# Shaping a Minibinder for an Integron Gene Cassette Protein

The target is a bacterial integron gene cassette protein.

Target sequence: MTTDPHIHVEQKVLEAGAAMRGVITSMLGRAVDAPSVVTTGCGIEVPYAMTSTRPESVTCLPCRQHAHREYLRFADQVERLSQNPVMPIDGDAVSKIRDLAKRFS

Starting binder sequence: MKRLYEVYVTVIIFFSDGTVSKLQMVIYIEADREISDKELARLVKKKVKKLLKKNLKKEDGKVKITVLFTEVYEYYLN

Backbone model:
Amino acid sequence: MTTDPHIHVEQKVLEAGAAMRGVITSMLGRAVDAPSVVTTGCGIEVPYAMTSTRPESVTCLPCRQHAHREYLRFADQVERLSQNPVMPIDGDAVSKIRDLAKRFS
Amino acid sequence: MKRLYEVYVTVIIFFSDGTVSKLQMVIYIEADREISDKELARLVKKKVKKLLKKNLKKEDGKVKITVLFTEVYEYYLN
Repeated sequence: MTTDPHIHVEQKVLEAGAAMRGVITSMLGRAVDAPSVVTTGCGIEVPYAMTSTRPESVTCLPCRQHAHREYLRFADQVERLSQNPVMPIDGDAVSKIRDLAKRFS
Repeated sequence: MKRLYEVYVTVIIFFSDGTVSKLQMVIYIEADREISDKELARLVKKKVKKLLKKNLKKEDGKVKITVLFTEVYEYYLN
């Protein structure tokens, strides 16, 4: 009997990762621990250690497709918001998000 | 004459390892008089970067922060 060796992404890809927990920890003045179990992009629950934020490490194809779609959606949202004349944003941000999405494809 | 600006922002953080995260915040700016949209944007960006830069320095020291305005509400203070 083999186990699933795949590495997944957390479902909320834009809010995941140790660096982001570090930012939140500093803002709250207390530690925010990594969760023990997380919901993945493919809809299952796995131990946190079976997830990654790095595109090259994620082997679960549905999770890669999920991250791909979520980053593209976010890039489109950023592009729409960047049309606000009060707060223009250079195109670098949108292209960087789209490049990241391609790494998941 | 005093104004309170309630500014909803989405902050995009580009980490050096290629990871991209978002953070939603509400930023309050008090002003003695009405200020322009551009000045409000400058003050909000400055405040967001100050809040995050101290902590992001420990993570890598080289992160890019982009601030997007999603909603702005203006209130009068007496």

All structures here are modeled, and every effect on binding is a prediction drawn from them rather than a measurement.

## L23A + K64R

The binder's Leu23, on strand 2, rests against the target's Met20 and Met27. Its Lys64, on strand 3, forms a salt bridge with the target's Asp92, near the like charge of Lys96. The mutant complex is likely about as tight as the original, which remains the incumbent. Ala23 only grazes the methionines, while Arg64 bridges to both Asp90 and Asp92 of the target. A loss and a gain may cancel, or neither may matter much.

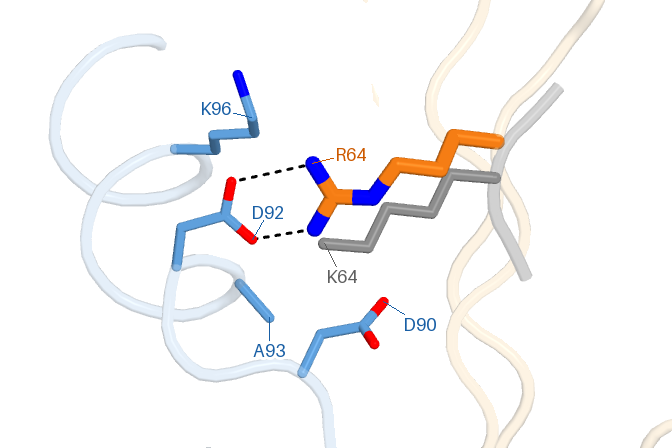
K64R beside the target's Asp90, Asp92 and Lys96, with the old side chain gray, the new one orange and target residues blue. Each close-up shows one of several predicted models, with close polar atoms joined by dashes; only those that persist from model to model count as bonds in the text.

## F14Y + L68F

Phe14, on binder strand 1, meets the target's Ala93, Lys96 and Ile97; Leu68, on strand 3, meets its Val78, Leu81 and Ile89. The pair is predicted to weaken affinity and is dropped. Tyr14 loses Ile97. Phe68 keeps its partners, but the neighboring Lys64 and Thr66 lose their holds on the target's Asp92 and Ile89. An added hydroxyl or a bulkier ring may fit this largely nonpolar surface poorly.

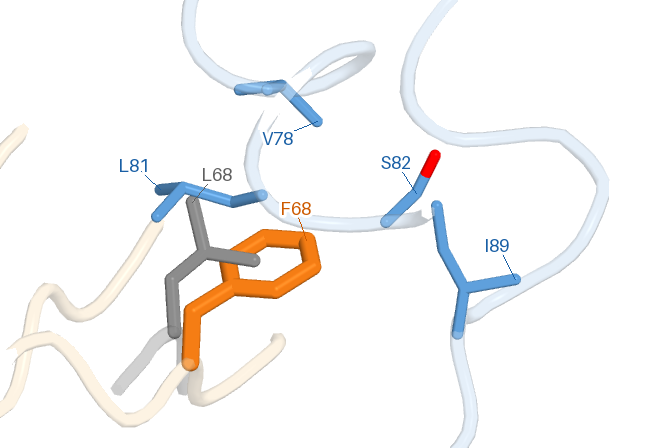
L68F with the target's Val78, Leu81, Ser82 and Ile89.

## F14Y + K22F + F69Q

Alongside Phe14, this mutant replaces Lys22 on strand 2, which touches the target's Leu14 and Phe74 and shares a backbone hydrogen bond with that leucine, and Phe69 on strand 3, which touches the target's Met87. Computed affinity goes down, and the incumbent stays. Gln69 still reaches Met87, but Tyr14 retains only Lys96, Phe22 loses the backbone bond, and Lys64 loses its salt bridge. Any of these losses could contribute.

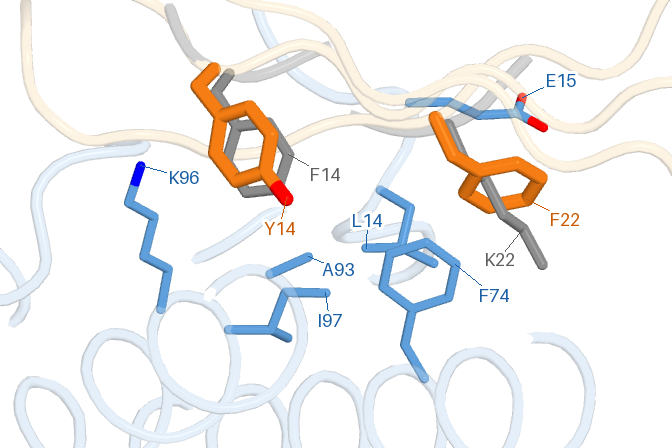
K22F and F14Y with the target's Leu14, Phe74, Ala93, Lys96 and Ile97.

## V20I + K22R

Val20, on binder strand 2, touches the target's Leu100 and hydrogen-bonds through its backbone to Tyr71. Nearby, the binder's Lys22 holds the target's Leu14 and Phe74. The variant shows improved predicted binding and becomes the incumbent. Ile20 extends to the target's Lys96 and Ile97, although the binder's Phe14 gives up Ile97. Arg22 preserves lysine's contacts, backbone bond included. Fuller nonpolar packing is a plausible cause, but the replacements cannot be credited separately.

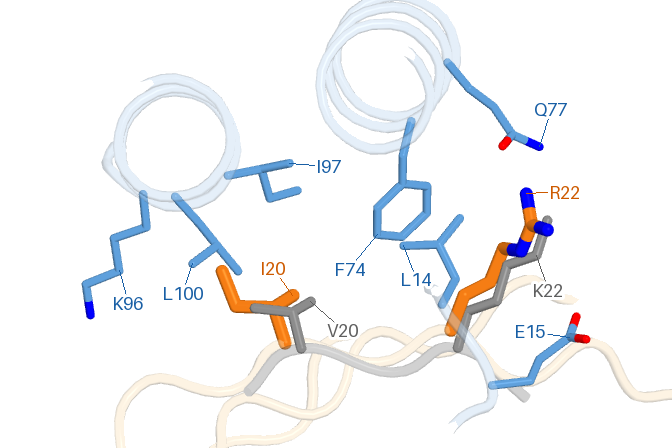
V20I and K22R with the target's Leu14, Phe74, Lys96, Ile97 and Leu100.

## I13L + V67I + F69T

Ile13, on binder strand 1, touches the target's Met20, while Val67 and Phe69 on strand 3 lie against its Met87. The complex is likely about as tight as the incumbent's, so nothing is kept. Leu13 shifts to the target's Val23, and Ile67 and Thr69 merely brush Met87. Close packing on that loop methionine appears dispensable here.

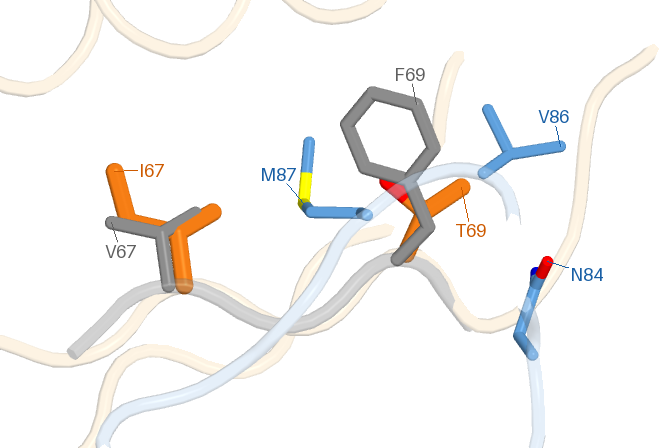
F69T and V67I near the target's Asn84, Val86 and Met87.

## R22N + L51I

The binder's Arg22 adjoins the target's Leu14 and Phe74, whereas Leu51, in the binder's helix, has no lasting target contact. The replacements are expected to weaken affinity and are discarded. Asn22 keeps both neighbors but loses the backbone bond to Leu14, and Ile51 just skims the target's Met27. The short, polar asparagine may support this strand contact less well than arginine's long stem.

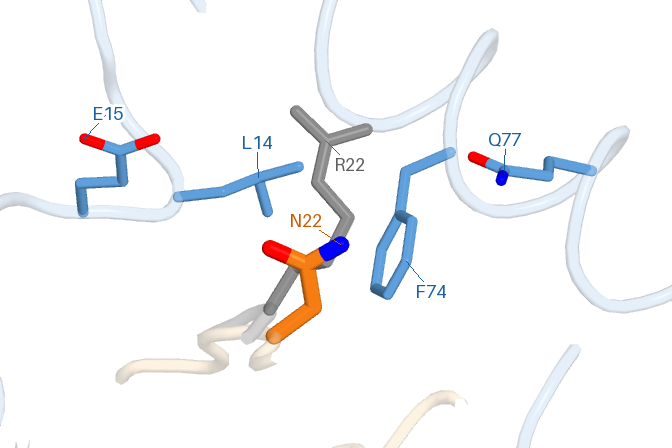
R22N with the target's Leu14, Glu15, Phe74 and Gln77.

## V48A

Val48 sits in the binder's helix without a consistent target partner. Under V48A, predicted affinity holds roughly steady, and the incumbent stays. Alanine finds no partner either. Elsewhere, Asn55 gains the target's Met27 and Val67 loses its Met87, shifts of little apparent net effect.

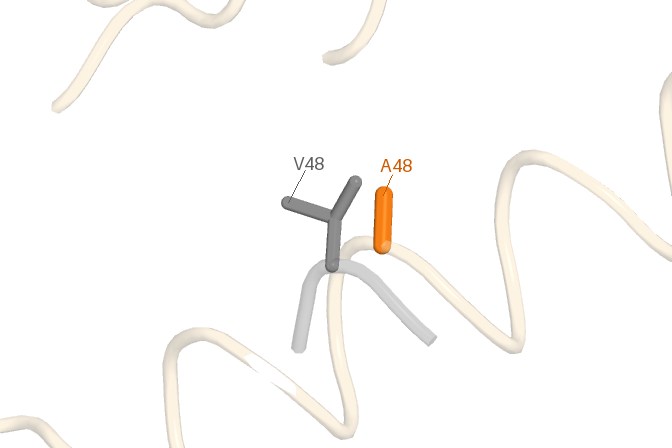
V48A, with no target residue close enough to be drawn.

## K38I

Lys38, also in the binder's helix, makes glancing contact with the target's Val86. The variant shows essentially unchanged modeled binding and is not adopted. Ile38 does settle against Val86, a natural nonpolar pairing, but a contact with this loop residue seems to be worth little.

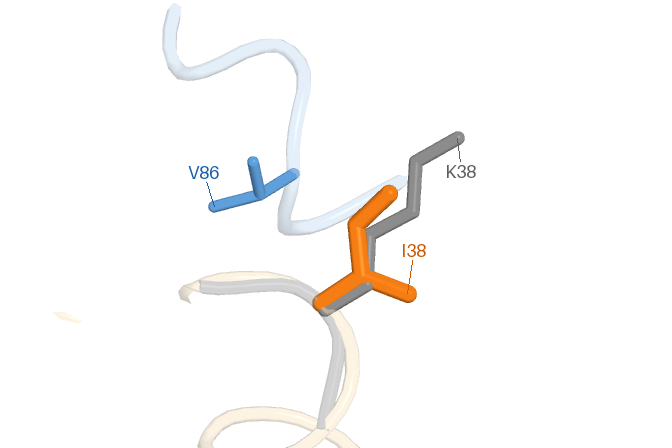
K38I beside the target's Val86.

## L23V + K58H

The binder's Leu23 lies against the target's Met20 and Met27, while Lys58 occupies a binder loop with no regular target contact. The complex is likely little different from the incumbent's, which is retained. Val23 reaches both methionines and His58 stays unengaged. A smaller aliphatic residue apparently suffices at position 23.

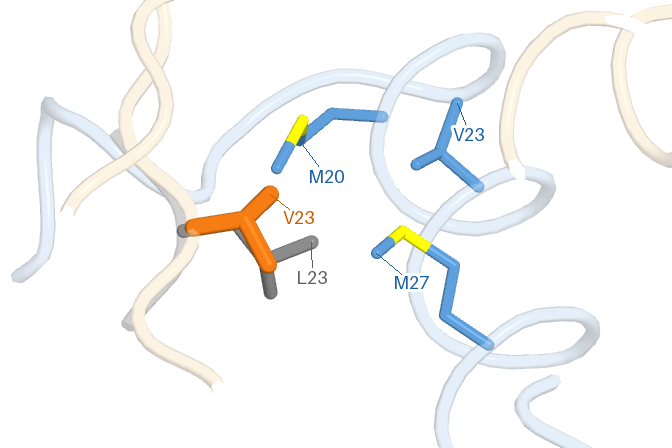
L23V with the target's Met20, Val23 and Met27.

## N55A + K64E

Asn55, in the binder's helix, touches the target's Ser26. The binder's Lys64 now bridges to the target's Asp90 and Asp92, close to Lys96. The pair is predicted to leave affinity about as it is and is not kept. Ala55 meets the target's Val23 and makes a backbone hydrogen bond to Ser26, while Glu64 pairs with Lys96. Because this patch offers both charges, reversing the binder's charge probably just exchanges partners.

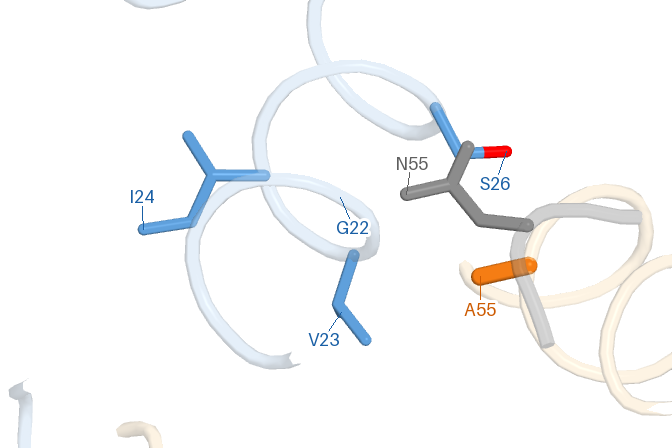
N55A with the target's Gly22, Val23, Ile24 and Ser26.

## F15W

Phe15, on binder strand 1, touches the target's Ala19. Under F15W, predicted affinity goes up, and the mutant becomes the incumbent. Trp15 spans the target's Ala19, Met20 and Val23. The binder's Asn55 also gains Met27, while its Leu56 loses Val23. As the sole replacement, tryptophan earns the credit, probably because its broad indole covers more of this nonpolar helix face.

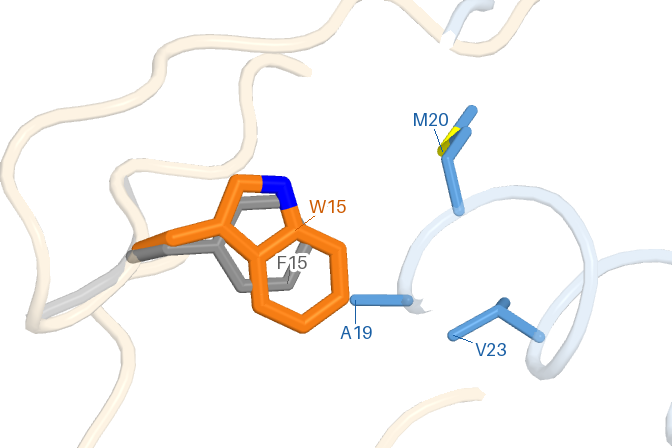
F15W with the target's Ala19, Met20 and Val23.

## I20A + L56M

The binder's Ile20 contacts the target's Lys96, Ile97 and Leu100, and Leu56, in a binder loop, only brushes the target's Val23. The variant shows about the same computed binding, leaving the incumbent in place. Ala20 retains just the backbone bond to the target's Tyr71. However, Met56 engages Val23, the binder's Phe14 recovers Ile97, and its Asn55 bonds to the backbone of the target's Met27. These gains may offset the lost packing.

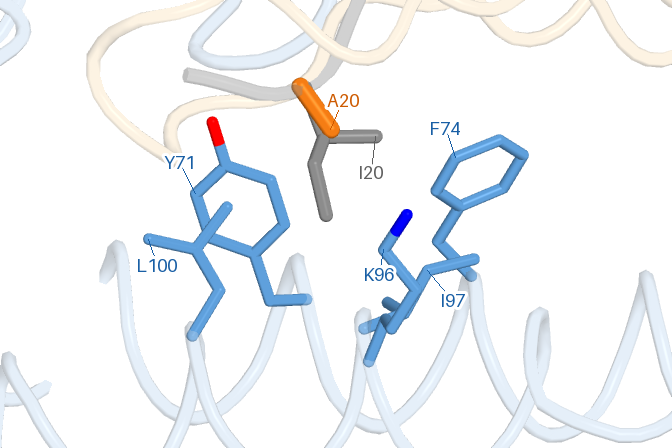
I20A with the target's Tyr71, Lys96, Ile97 and Leu100.

## R22F + N55T

The binder's Arg22 holds the target's Leu14 and Phe74, and its Asn55 touches the target's Ser26 and Met27. The complex is likely far looser than the incumbent's, and the mutant is rejected. Phe22 again lacks the backbone bond, Thr55 scarcely reaches the target, and Trp15 loses the target's Met20. Weakening both the strand contact and the cover over the target helix may explain the size of the drop.

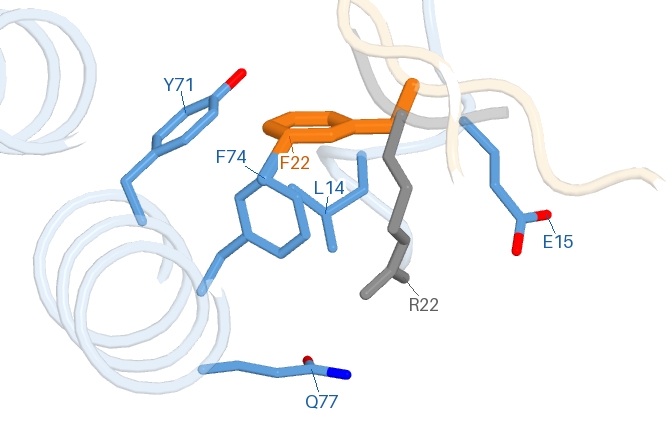
R22F with the target's Leu14, Glu15, Tyr71, Phe74 and Gln77.

## M25V + L51Y + L52K

Met25 on binder strand 2 and Leu51 in the helix now both touch the target's Met27, while the binder's Leu52 lightly contacts Val23 and Met27 of the target. The combination is predicted to weaken affinity and is dropped. Val25 moves to the target's Leu28 and Tyr51 keeps Met27, but Lys52 disengages and Asn55 loses Met27. A charge may be ill suited to this nonpolar patch, though its effect is not isolated.

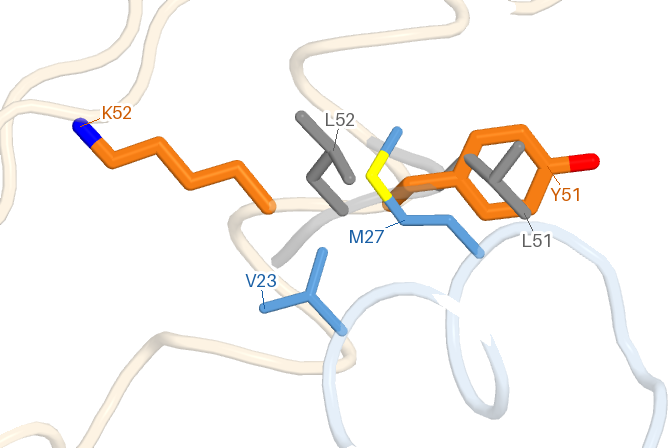
L51Y and L52K with the target's Val23 and Met27.

## R22V + T66D

This mutant replaces Arg22, beside the target's Leu14 and Phe74, and Thr66 on binder strand 3, which touches the target's Ile89. Modeled affinity goes down, so the incumbent stands. Val22 keeps arginine's contacts, including the backbone bond. Asp66 hydrogen-bonds to the backbone of the target's Asp90 but also approaches its negative charge. Repulsion may outweigh the new bond, or position 22 may need a long side chain as well as its backbone contact.

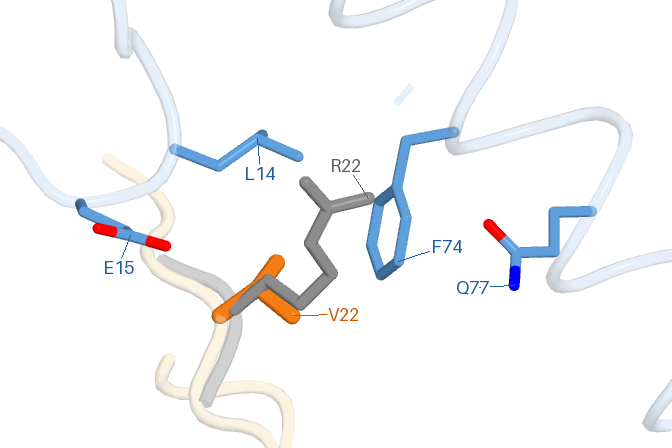
R22V with the target's Leu14, Glu15, Phe74 and Gln77.

## I20V + V67A

The binder's Ile20 meets the target's Lys96, Ile97 and Leu100, and its Val67 meets the target's Met87. The variant shows reduced predicted binding and is set aside. Val20 loses Lys96, and Ala67 hardly reaches Met87. Earlier mutants tolerate alanine at position 20 and lighter contact with Met87, so these losses alone do not explain the result.

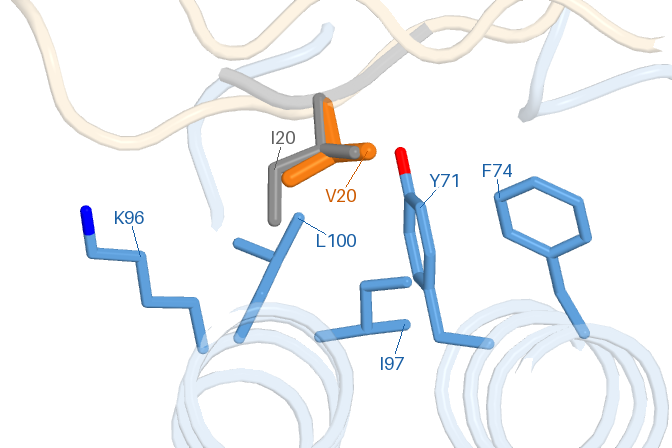
I20V with the target's Tyr71, Lys96, Ile97 and Leu100.

## W15Q + D37E + L52D

The binder's Trp15 covers the target's Ala19, Met20 and Val23. In the binder's helix, Asp37 touches the target's Val86, and Leu52 skims its Val23 and Met27. The complex is likely much looser than the incumbent's, and none of the replacements is kept. Glu37 retains Val86, but Gln15 reaches only Ala19 and Asp52 disengages. The binder's Met25 also loses Met27, and its Lys64 loses Asp92. Exchanging nonpolar cover for polar groups along the target helix is the probable cost.

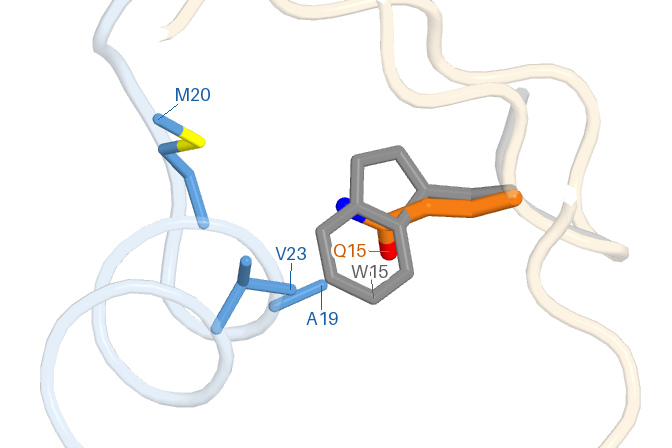
W15Q with the target's Ala19, Met20 and Val23.

## I12V + F69L + T70E

Ile12, on binder strand 1, touches the target's Phe74 and Val78. On strand 3, Phe69 touches the target's Met87 and Thr70 its Leu81. The combination is predicted to improve affinity and becomes the incumbent. Val12 keeps only Phe74, Leu69 and Glu70 retain their predecessors' partners, and the binder's Leu68 gains the target's Ser82. Smaller side chains might let the sheet sit closer, but the contacts do not clearly explain the gain.

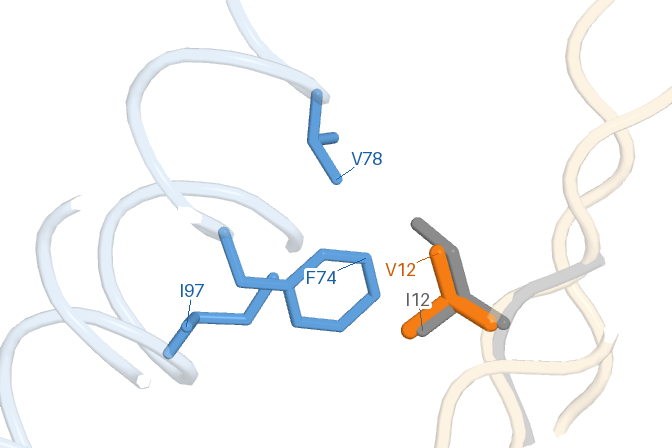
I12V with the target's Phe74, Val78 and Ile97.

## The Final Design

The best design carries I12V + F15W + V20I + K22R + F69L + T70E. Its interface is modeled with confidence, and it is predicted to bind far better than the starting design.

Final binder sequence: MKRLYEVYVTVVIFWSDGTISRLQMVIYIEADREISDKELARLVKKKVKKLLKKNLKKEDGKVKITVLLEEVYEYYLN

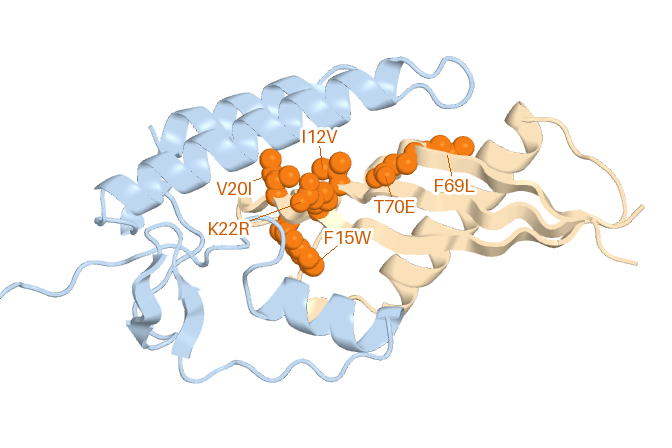
The whole final complex, with the target pale blue, the binder pale orange and the side chains that differ from the start as orange spheres.

## What the Target Wants

The predictions favor nonpolar cover over the target's helix from Ala19 to Met27. Tryptophan at binder position 15 is the best-supported choice, accompanied by Leu23, Met25 and Leu52. Both mutants with a charge at position 52 fare worse, although each carries other replacements.

On strand 2, the models favor Ile20 against the target's Lys96, Ile97 and Leu100, together with Arg22. In the final design, that arginine keeps the backbone bond to the target's Leu14, touches its Phe74 and hydrogen-bonds to its Gln77. Mutants with phenylalanine, asparagine or valine at position 22 all lose predicted affinity.

The binder's Val12, Phe14 and Leu68 supply further nonpolar contact, with Leu68 spanning the target's Val78, Leu81, Ser82 and Ile89. Tyrosine at binder position 14, phenylalanine at 68 and aspartate at 66 appear only in combinations with weaker predicted binding and are best avoided. Position 64 seems to accept either charge, and extra packing against the target's Val86 brings no evident predicted gain.